A methionine on one of the target's helices lay among several residues of the starting binder, with an arginine for its neighbor. The target was a DUF4864 domain-containing protein from Paracoccaceae, possibly just one domain of it, and the binder was an 82-residue minibinder. Every structure and effect described here was predicted, and no binding was measured.

Target sequence: MRCTVLAFGLALFCWAPAAAQETTVTADAGIRAVIEAQMQAFRAGDTGAAFSHASPMIQRMFGGVDGFERMVSGQYPMIWQPGDVRFLGLRQERGLPMQRILLKDSGGALHLFDYEMTESGGVWRINGVFPVEGETGA

Starting binder: MSEEEKKERMEKAYDWLKKLLEENAEDLSQMTNLLLKEAYVKVMVEDAIKKFGAEGEEELKELFRKLYDEVIEEYKEEAAAQ

In silico complex, binder last:
């Protein structure tokens, strides 16, 4: 069914608002897709694919896939071999999206993280992963 | 290996690490993630050890942490003066 109102340009206006609305929602979907893709790459042992989702800053800092692999496996073993993931709230902090996730590691333990996201070349990238501390005694 | 050779290898590793910090100072000055900072220290020192055959990994890590803070502080001071 075409929205072919009398004027050719009017039909374009009808679709343009929907596209703009979908683009706004896509920002959240894009962040989710990137985090999921990196986790799938880790599960598959494809560190090169996982590295491609890291921000340019992270890629420069660690000099390549080998350095990135040593960083993740050493400091974030639960992300290196991730189990199930649940996406929680998304917020802005210092102008960057922070995606909270609940992650089950390979041993079944639960971890709470905030993923700092940045956009580079129209593509979302992972700029850092912050553990979320418990307030009581942590 | 002579003590002079050990010192020379350590000096080469240190100089290489200092150059890395200077080249990446802008990125590093924006980083607040302490886990990433420690990972960077570990990974870069391991690379320096491998590259130059240096000994004393823990000593080099301590030196690199100090150098890291010094280079980043200097970078921020220079940027603020502009």
């Amino acid at each position: 069914m075409r929205c072919t109102v009398l004027a050719f340009g009017l039909a374009l206006f009808c679709w343009a608002p929907a596209a703009a609305q979908e683009t706004t929602v896509t920002a959240d979907a894009g962040i989710r897709a990137v985090i999921e893709a990196q986790m799938q790459a880790f599960r598959a042992g494809d560190t090169g694919a996982a590295f491609s989702h890291a921000s340019p800053m992270i890629q420069r800092m660690f000099g390549g896939v080998d350095g990135f692999e040593r960083m993740v496996s050493g400091q974030y073993p639960m992300i290196w071999q991730p189990g199930d993931v649940r996406f929680l709230g998304l917020r802005q902090e210092r102008g960057l999206p922070m995606q909270r996730i609940l992650l089950k590691d390979s041993g079944g333990a639960l971890h709470l993280f905030d993923y700092e996201m940045t956009e580079s070349g129209g593509v979302w990238r992972i700029n850092g992963v912050f553990p979320v501390e418990g307030e009581t005694g942590a | 290996m002579s003590e002079e050779e050990k010192k020379e290898r350590m000096e080469k590793a240190y100089d290489w690490l200092k150059k890395l910090l200077e080249e990446n100072a802008e990125d590093l000055s924006q980083m607040t993630n302490l886990l990433l900072k420690e990972a960077y220290v570990k990974v870069m020192v391991e690379d320096a050890i491998k590259k130059f055959g240096a000994e004393g990994e823990e000593e080099l890590k301590e030196l690199f942490r100090k150098l890291y803070d010094e280079v980043i502080e200097e970078y921020k001071e220079e940027a603020a003066a502009q």

That methionine was the target's M61, and the arginine was R60. The site extended across the target's helical F62, R70 and M71, the loop residue Y76, and a strand carrying V129, F130 and P131. The binder met it with helix 1, helix 2 and the loop between them. Each mutant was made from the best design so far, the current lead, and compared with it. All edits refer to binder residues.

## Mutant 1: E46Q

There was reason to expect that E46Q would weaken binding. On the binder's helix 2, E46 had formed a salt bridge with the target's R70, whereas Q46 made no lasting contact. Glutamine has nearly the same shape but no charge, so the charge was probably what mattered. The starting design remained the current lead.

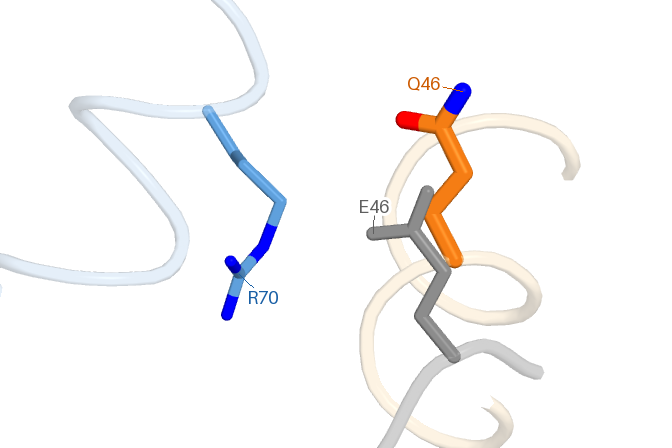
E46Q beside the target's R70, with the old side chain gray, the new one orange and target residues blue. Each close-up shows one of several predicted models, with close polar atoms joined by dashes; some don't hold up in repeat predictions, and the text doesn't count them.

## Mutant 2: M31L

Predicted affinity went up with M31L. In the binder's loop, M31 had rested against the target's M61, while L31 only grazed M57 and M61. The contacts did not explain the gain, though a less flexible hydrophobic side chain may have steadied the loop. M31L was carried forward.

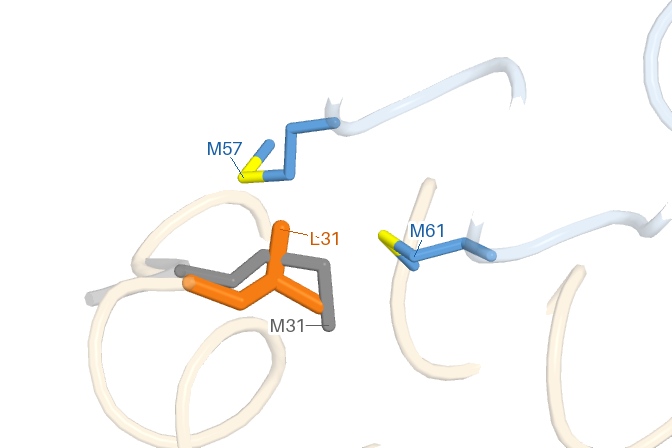
M31L with the target's M57 and M61.

## Mutant 3: T32K/N33D/D47N

T32K/N33D/D47N was computed to be unfavorable for binding. Loop residue T32 had brushed the target's F130; K32 formed a salt bridge with the target's E116 but also approached the positive R94. D33 stayed against F130 without the hydrogen bond N33 had made to the target's V129 backbone. On helix 2, N47 reduced a salt bridge with the target's R70 to a hydrogen bond. Any of these could have contributed, and none of the edits was kept.

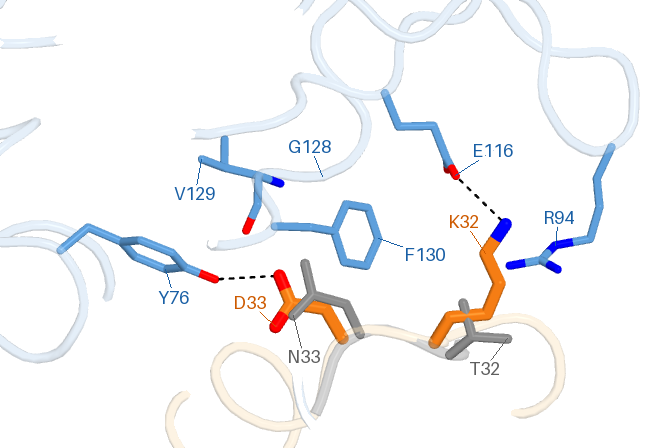
N33D and T32K with the target's Y76, R94, E116, V129 and F130.

## Mutant 4: N33D

With N33D alone, the complex was predicted to form about as readily as before. Aspartate, similar in size to asparagine, kept the packing against the target's F130 but lost the hydrogen bond to the V129 backbone. That bond seemed dispensable in this setting, and the current lead stood.

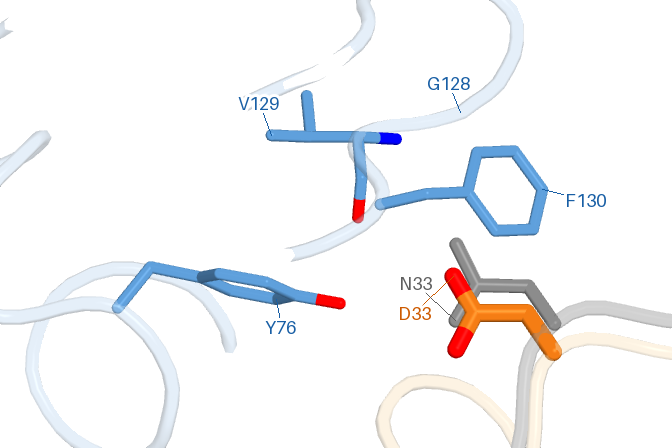
N33D with the target's Y76, G128, V129 and F130.

## Mutant 5: E38P

The E38P mutant was modelled as a far worse binder than the current lead. Both side chains only skimmed the target's Q75, but the binder's L36 lost its contact with the target's M61. Proline lacks the backbone NH that a helix needs, so it probably distorted helix 2, which held much of the interface. The edit was dropped.

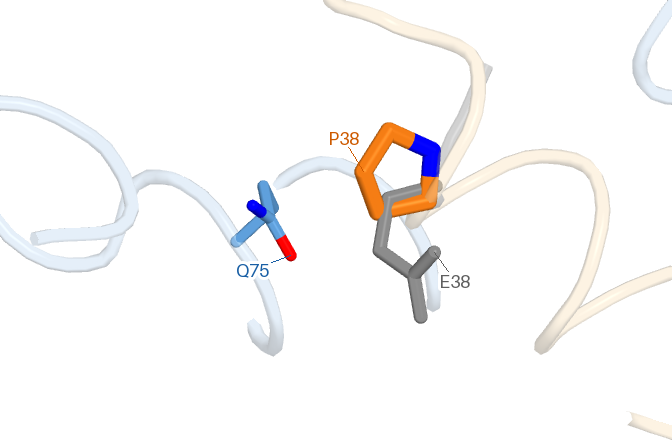
E38P beside the target's Q75.

## Mutant 6: T32K/N33D

Set against the current lead, T32K/N33D was a weaker binder in prediction. K32 lay against the target's R94, bringing like charges together. D33 stayed on the target's F130 and hydrogen-bonded to Y76 instead of V129. Since N33D alone had been about neutral, the lysine was the likely cause, plausibly through repulsion. The pair was not kept.

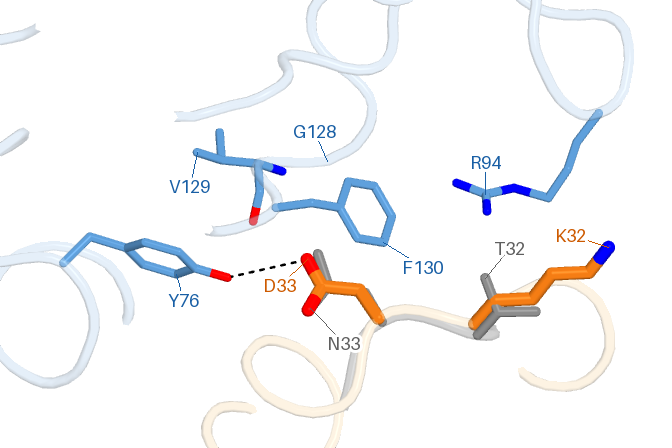
N33D and T32K with the target's Y76, R94, V129 and F130.

## Mutant 7: N33P/L36M/D47N

There was reason to expect much weaker binding from N33P/L36M/D47N. No reliable bound arrangement emerged, so the new contacts were unknown. The edits altered the loop's link to the target's V129 and F130, the hydrophobic side chain against I58, M61, F62 and M71, and a charge paired with R70. Proline may have bent the loop, but the effects could not be separated, and the current lead stayed.

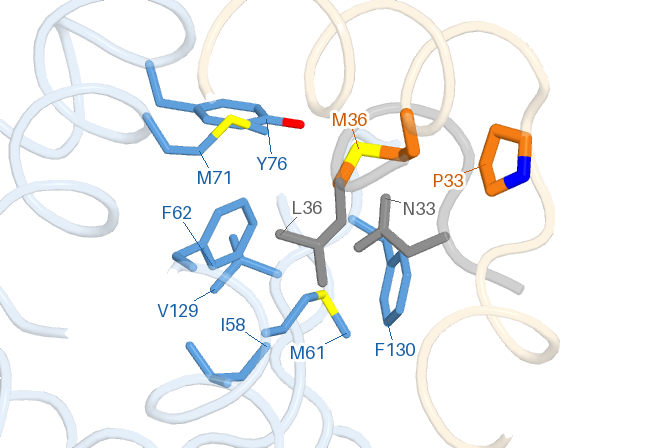
L36M and N33P with the target's I58, M61, F62, M71, V129 and F130.

## Mutant 8: T32K/D47N

Predicted affinity went down with T32K/D47N. K32 made only glancing contact with the target's R94, and N47 again offered the target's R70 a hydrogen bond in place of a salt bridge. Every mutant carrying T32K had now lost ground, so the cost of D47N itself remained uncertain. Neither edit was kept.

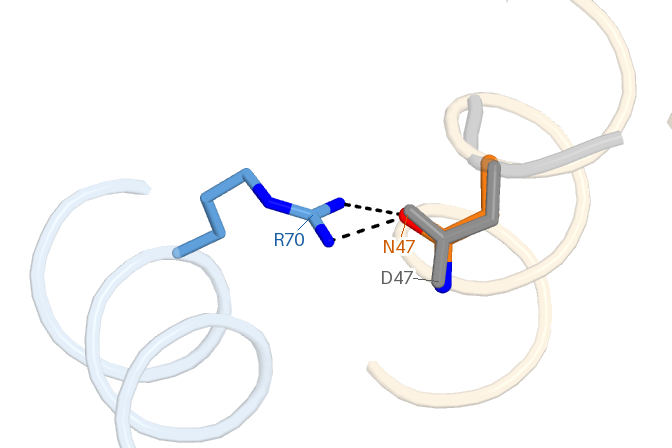
D47N beside the target's R70.

## Mutant 9: N24R/L36M/A39G

N24R/L36M/A39G was computed to favor binding. On helix 1, N24 had hardly reached the target's R60; the longer R24 lay along the target's M61 and hydrogen-bonded to its backbone. M36 retained leucine's contacts with the target's I58, M61, F62 and M71, while G39 loosened alanine's packing against M71 and Q75. The binder's L31 also settled onto M61. The arginine's added reach was a plausible explanation, but no edit was tested alone. All three entered the current lead.

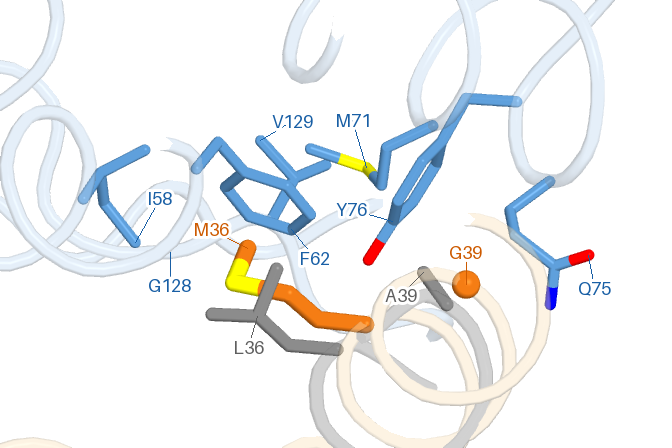
L36M and A39G with the target's I58, F62, M71, Q75 and Y76.

## Mutant 10: L28I/N33L/E38W

With L28I/N33L/E38W, the complex was predicted to form far less readily, and the binder could not be placed with confidence. L28 had rested on the target's M61, and isoleucine branches closer to the helix backbone. Leucine at 33 lacked the polar group of N33, which in the current lead bonded to the target's Y76 and V129. Tryptophan added bulk near the target's Q75. The cause was unresolved, and the mutant was set aside.

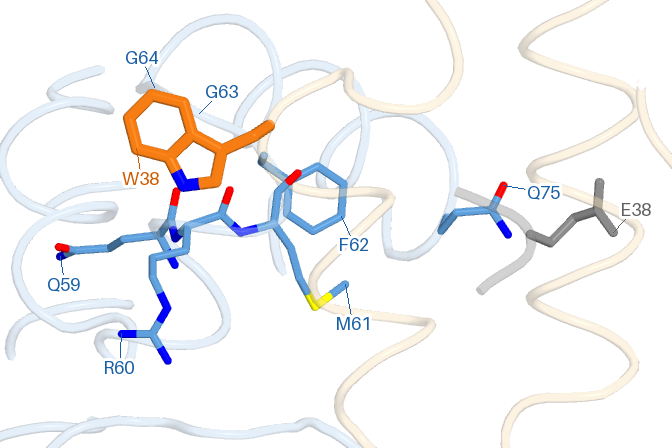
E38W overlaid on the current lead's pose, with target residues including R60, M61, F62 and Q75.

## Mutant 11: D27M/E38L

The D27M/E38L mutant was modelled as a much poorer binder than the current lead, with no trustworthy docked structure. On helix 1, D27 had lain against the target's M57 and formed a salt bridge with R60, which methionine could not reproduce. E38 had only grazed the target's Q75. Losing D27 therefore seemed the likelier cause, though it was not isolated. Both edits were dropped.

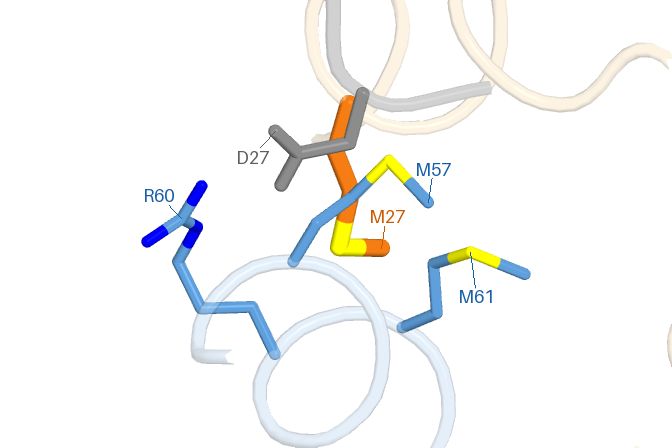
D27M overlaid on the current lead's pose, with the target's M57, R60 and M61.

## Mutant 12: N33F/E46K

Compared with the current lead, N33F/E46K was a far weaker predicted binder, and its position on the target was uncertain. Phenylalanine put a large ring where asparagine had hydrogen-bonded to the target's Y76 and V129. Lysine reversed the charge that had paired with the target's R70. Either could have disrupted the interface, and neither was kept.

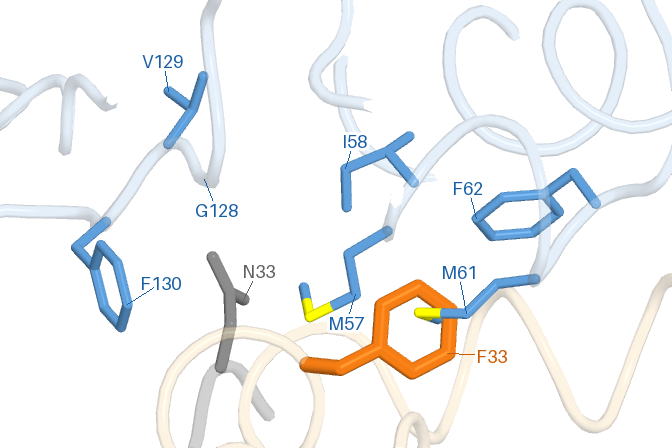
N33F overlaid on the current lead's pose, with target residues including F62, G128, V129 and F130.

## Mutant 13: Q30K/L31F/D47E

There was reason to expect that Q30K/L31F/D47E would weaken binding. K30, like Q30, only brushed the target's M57, and E47 preserved the salt bridge to R70. F31 spread across the target's M57, I58 and M61, where leucine had touched only M61. Meanwhile the binder's M36 left the target's M61 and F62 for Y76, and its E38 met Q75. The ring may have pushed M36 aside, although this was not tested separately. The current lead stood.

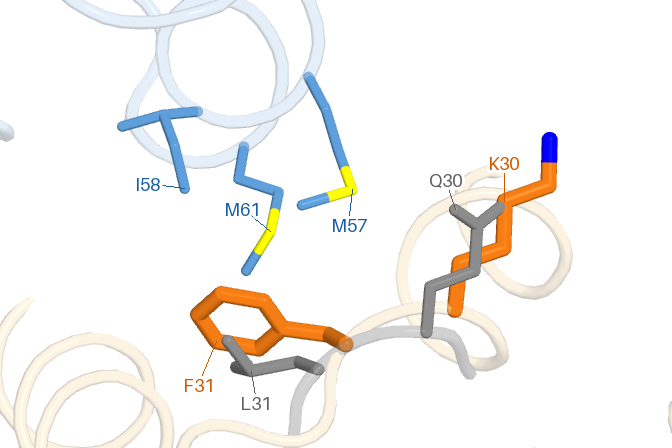
L31F and Q30K with the target's M57, I58 and M61.

## Mutant 14: N33D/K61L

Predicted affinity rose with N33D/K61L. D33 kept asparagine's hydrogen bonds to the target's Y76 and V129 backbone, along with its packing on F130. The binder's position 61, on helix 3, had no steady target contact before or after. Elsewhere, the binder's M36 gained a backbone hydrogen bond to Y76 and left the target's M61, while its E38 settled against Q75.

N33D had been neutral in an earlier lead, so K61L might have helped through the binder's own fold, but the contacts could not establish this. Both edits were carried forward.

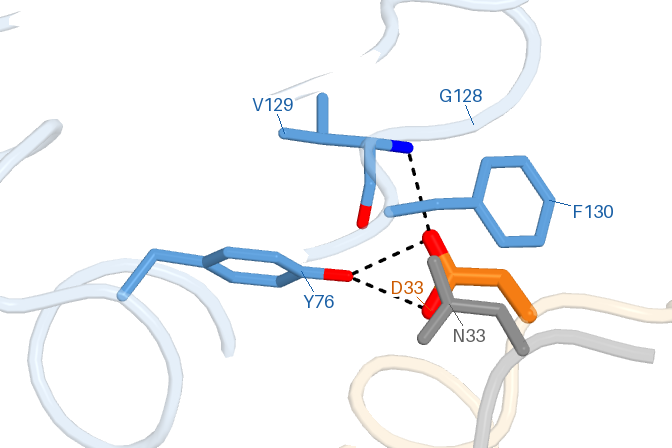
N33D with the target's Y76, G128, V129 and F130.

## Mutant 15: L28W/D33I/V43Y

L28W/D33I/V43Y was computed to be strongly unfavorable, yielding no dependable complex. Large aromatic rings replaced L28, against the target's M61, and V43, against G67, R70 and M71. Isoleucine at 33 removed the group that had bonded to the target's Y76 and V129. Crowding and lost hydrogen bonds were both plausible, and the mutant was rejected.

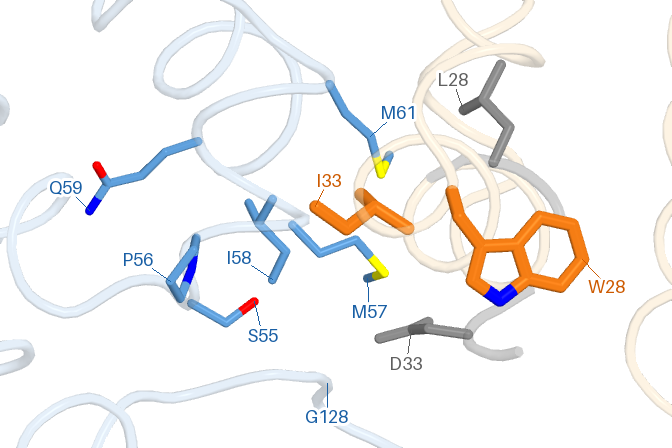
D33I and L28W overlaid on the current lead's pose, with target residues including M57, I58, M61 and G128.

## Mutant 16: D33N/E46K

With D33N/E46K, the complex was predicted to form much less readily, and no convincing pose was found. Asparagine had served at 33 in earlier leads, so suspicion fell on K46, which replaced a salt-bridge partner of the target's R70 with a like charge. That reading agreed with the milder loss from neutral Q46. The current lead was unchanged.

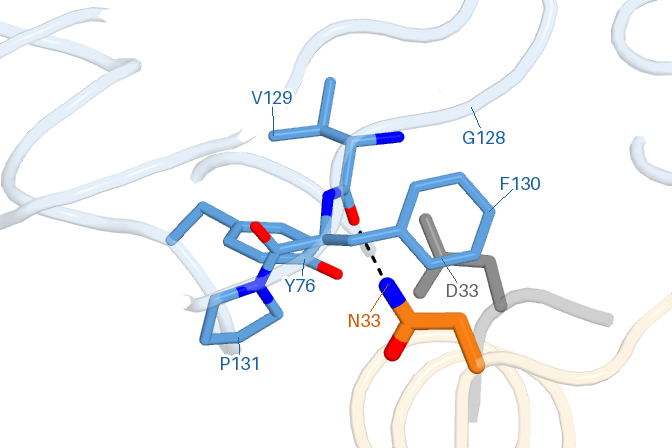
D33N with the target's Y76, V129, F130 and P131.

## Mutant 17: V43E

The V43E mutant was modelled as a far worse binder than the current lead. E43 gained a salt bridge with the target's R70 but lost valine's packing on M71, and the binder's E46 lost its own bridge to R70. Farther off, the binder's R24 stopped packing on the target's M61, and its L35 lost a backbone hydrogen bond to Q75. Glutamate apparently competed for an arginine that already had partners, while giving up hydrophobic contact. The edit was dropped.

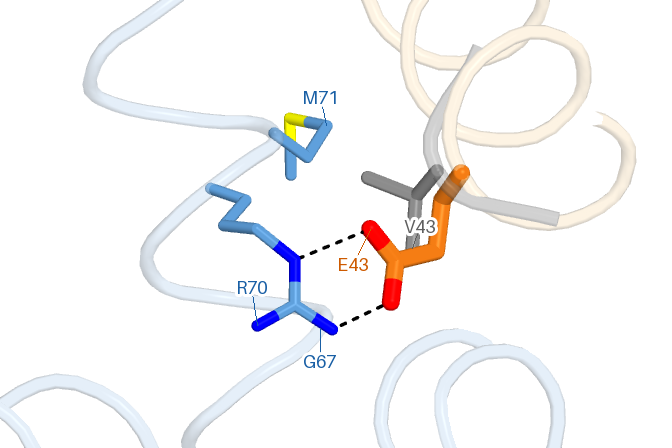
V43E with the target's G67, R70 and M71.

## What the predictions favored

The best design came from mutant 14 and carried N24R/M31L/N33D/L36M/A39G/K61L. It was predicted to bind far better than the start, with a confidently modelled interface.

Final binder: MSEEEKKERMEKAYDWLKKLLEERAEDLSQLTDLLMKEGYVKVMVEDAIKKFGAEGEEELLELFRKLYDEVIEEYKEEAAAQ

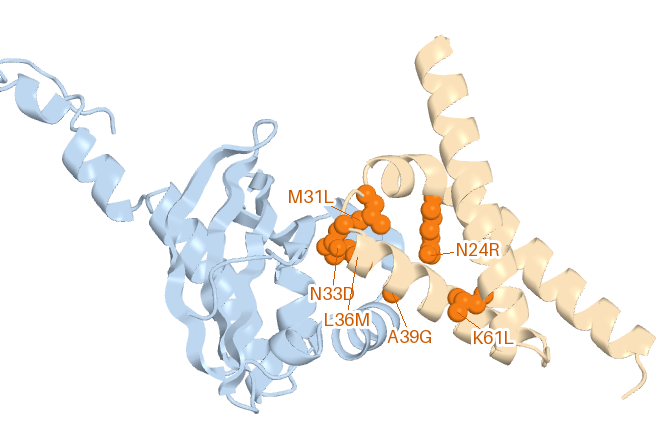
The final complex, with the target pale blue, the binder pale orange and side chains that differ from the start as orange spheres.

The predictions favored a hydrophobic center with moderately sized side chains. The binder's L28, L31 and Y40 covered the target's M61, with R24 reaching its backbone. Binder M36 lay against the target's I58, F62 and M71, binder V43 against G67, R70 and M71, and binder L35 against Y76 and P131. L35 and Y40 were never varied, so their importance rested on contacts alone.

Around that center, the models favored acidic binder residues facing the target's arginines: D27 for R60, and E46 and D47 for R70, with the clearest evidence at 46. Binder position 33 suited a small polar side chain, asparagine or aspartate, able to reach the target's Y76 and V129.

The predictions argued against lysine at binder positions 32 and 46, proline at 38 in helix 2, and an acid at 43. Aromatic rings at 28, 31, 33, 38 or 43 also warranted caution, although each was tried only alongside other edits.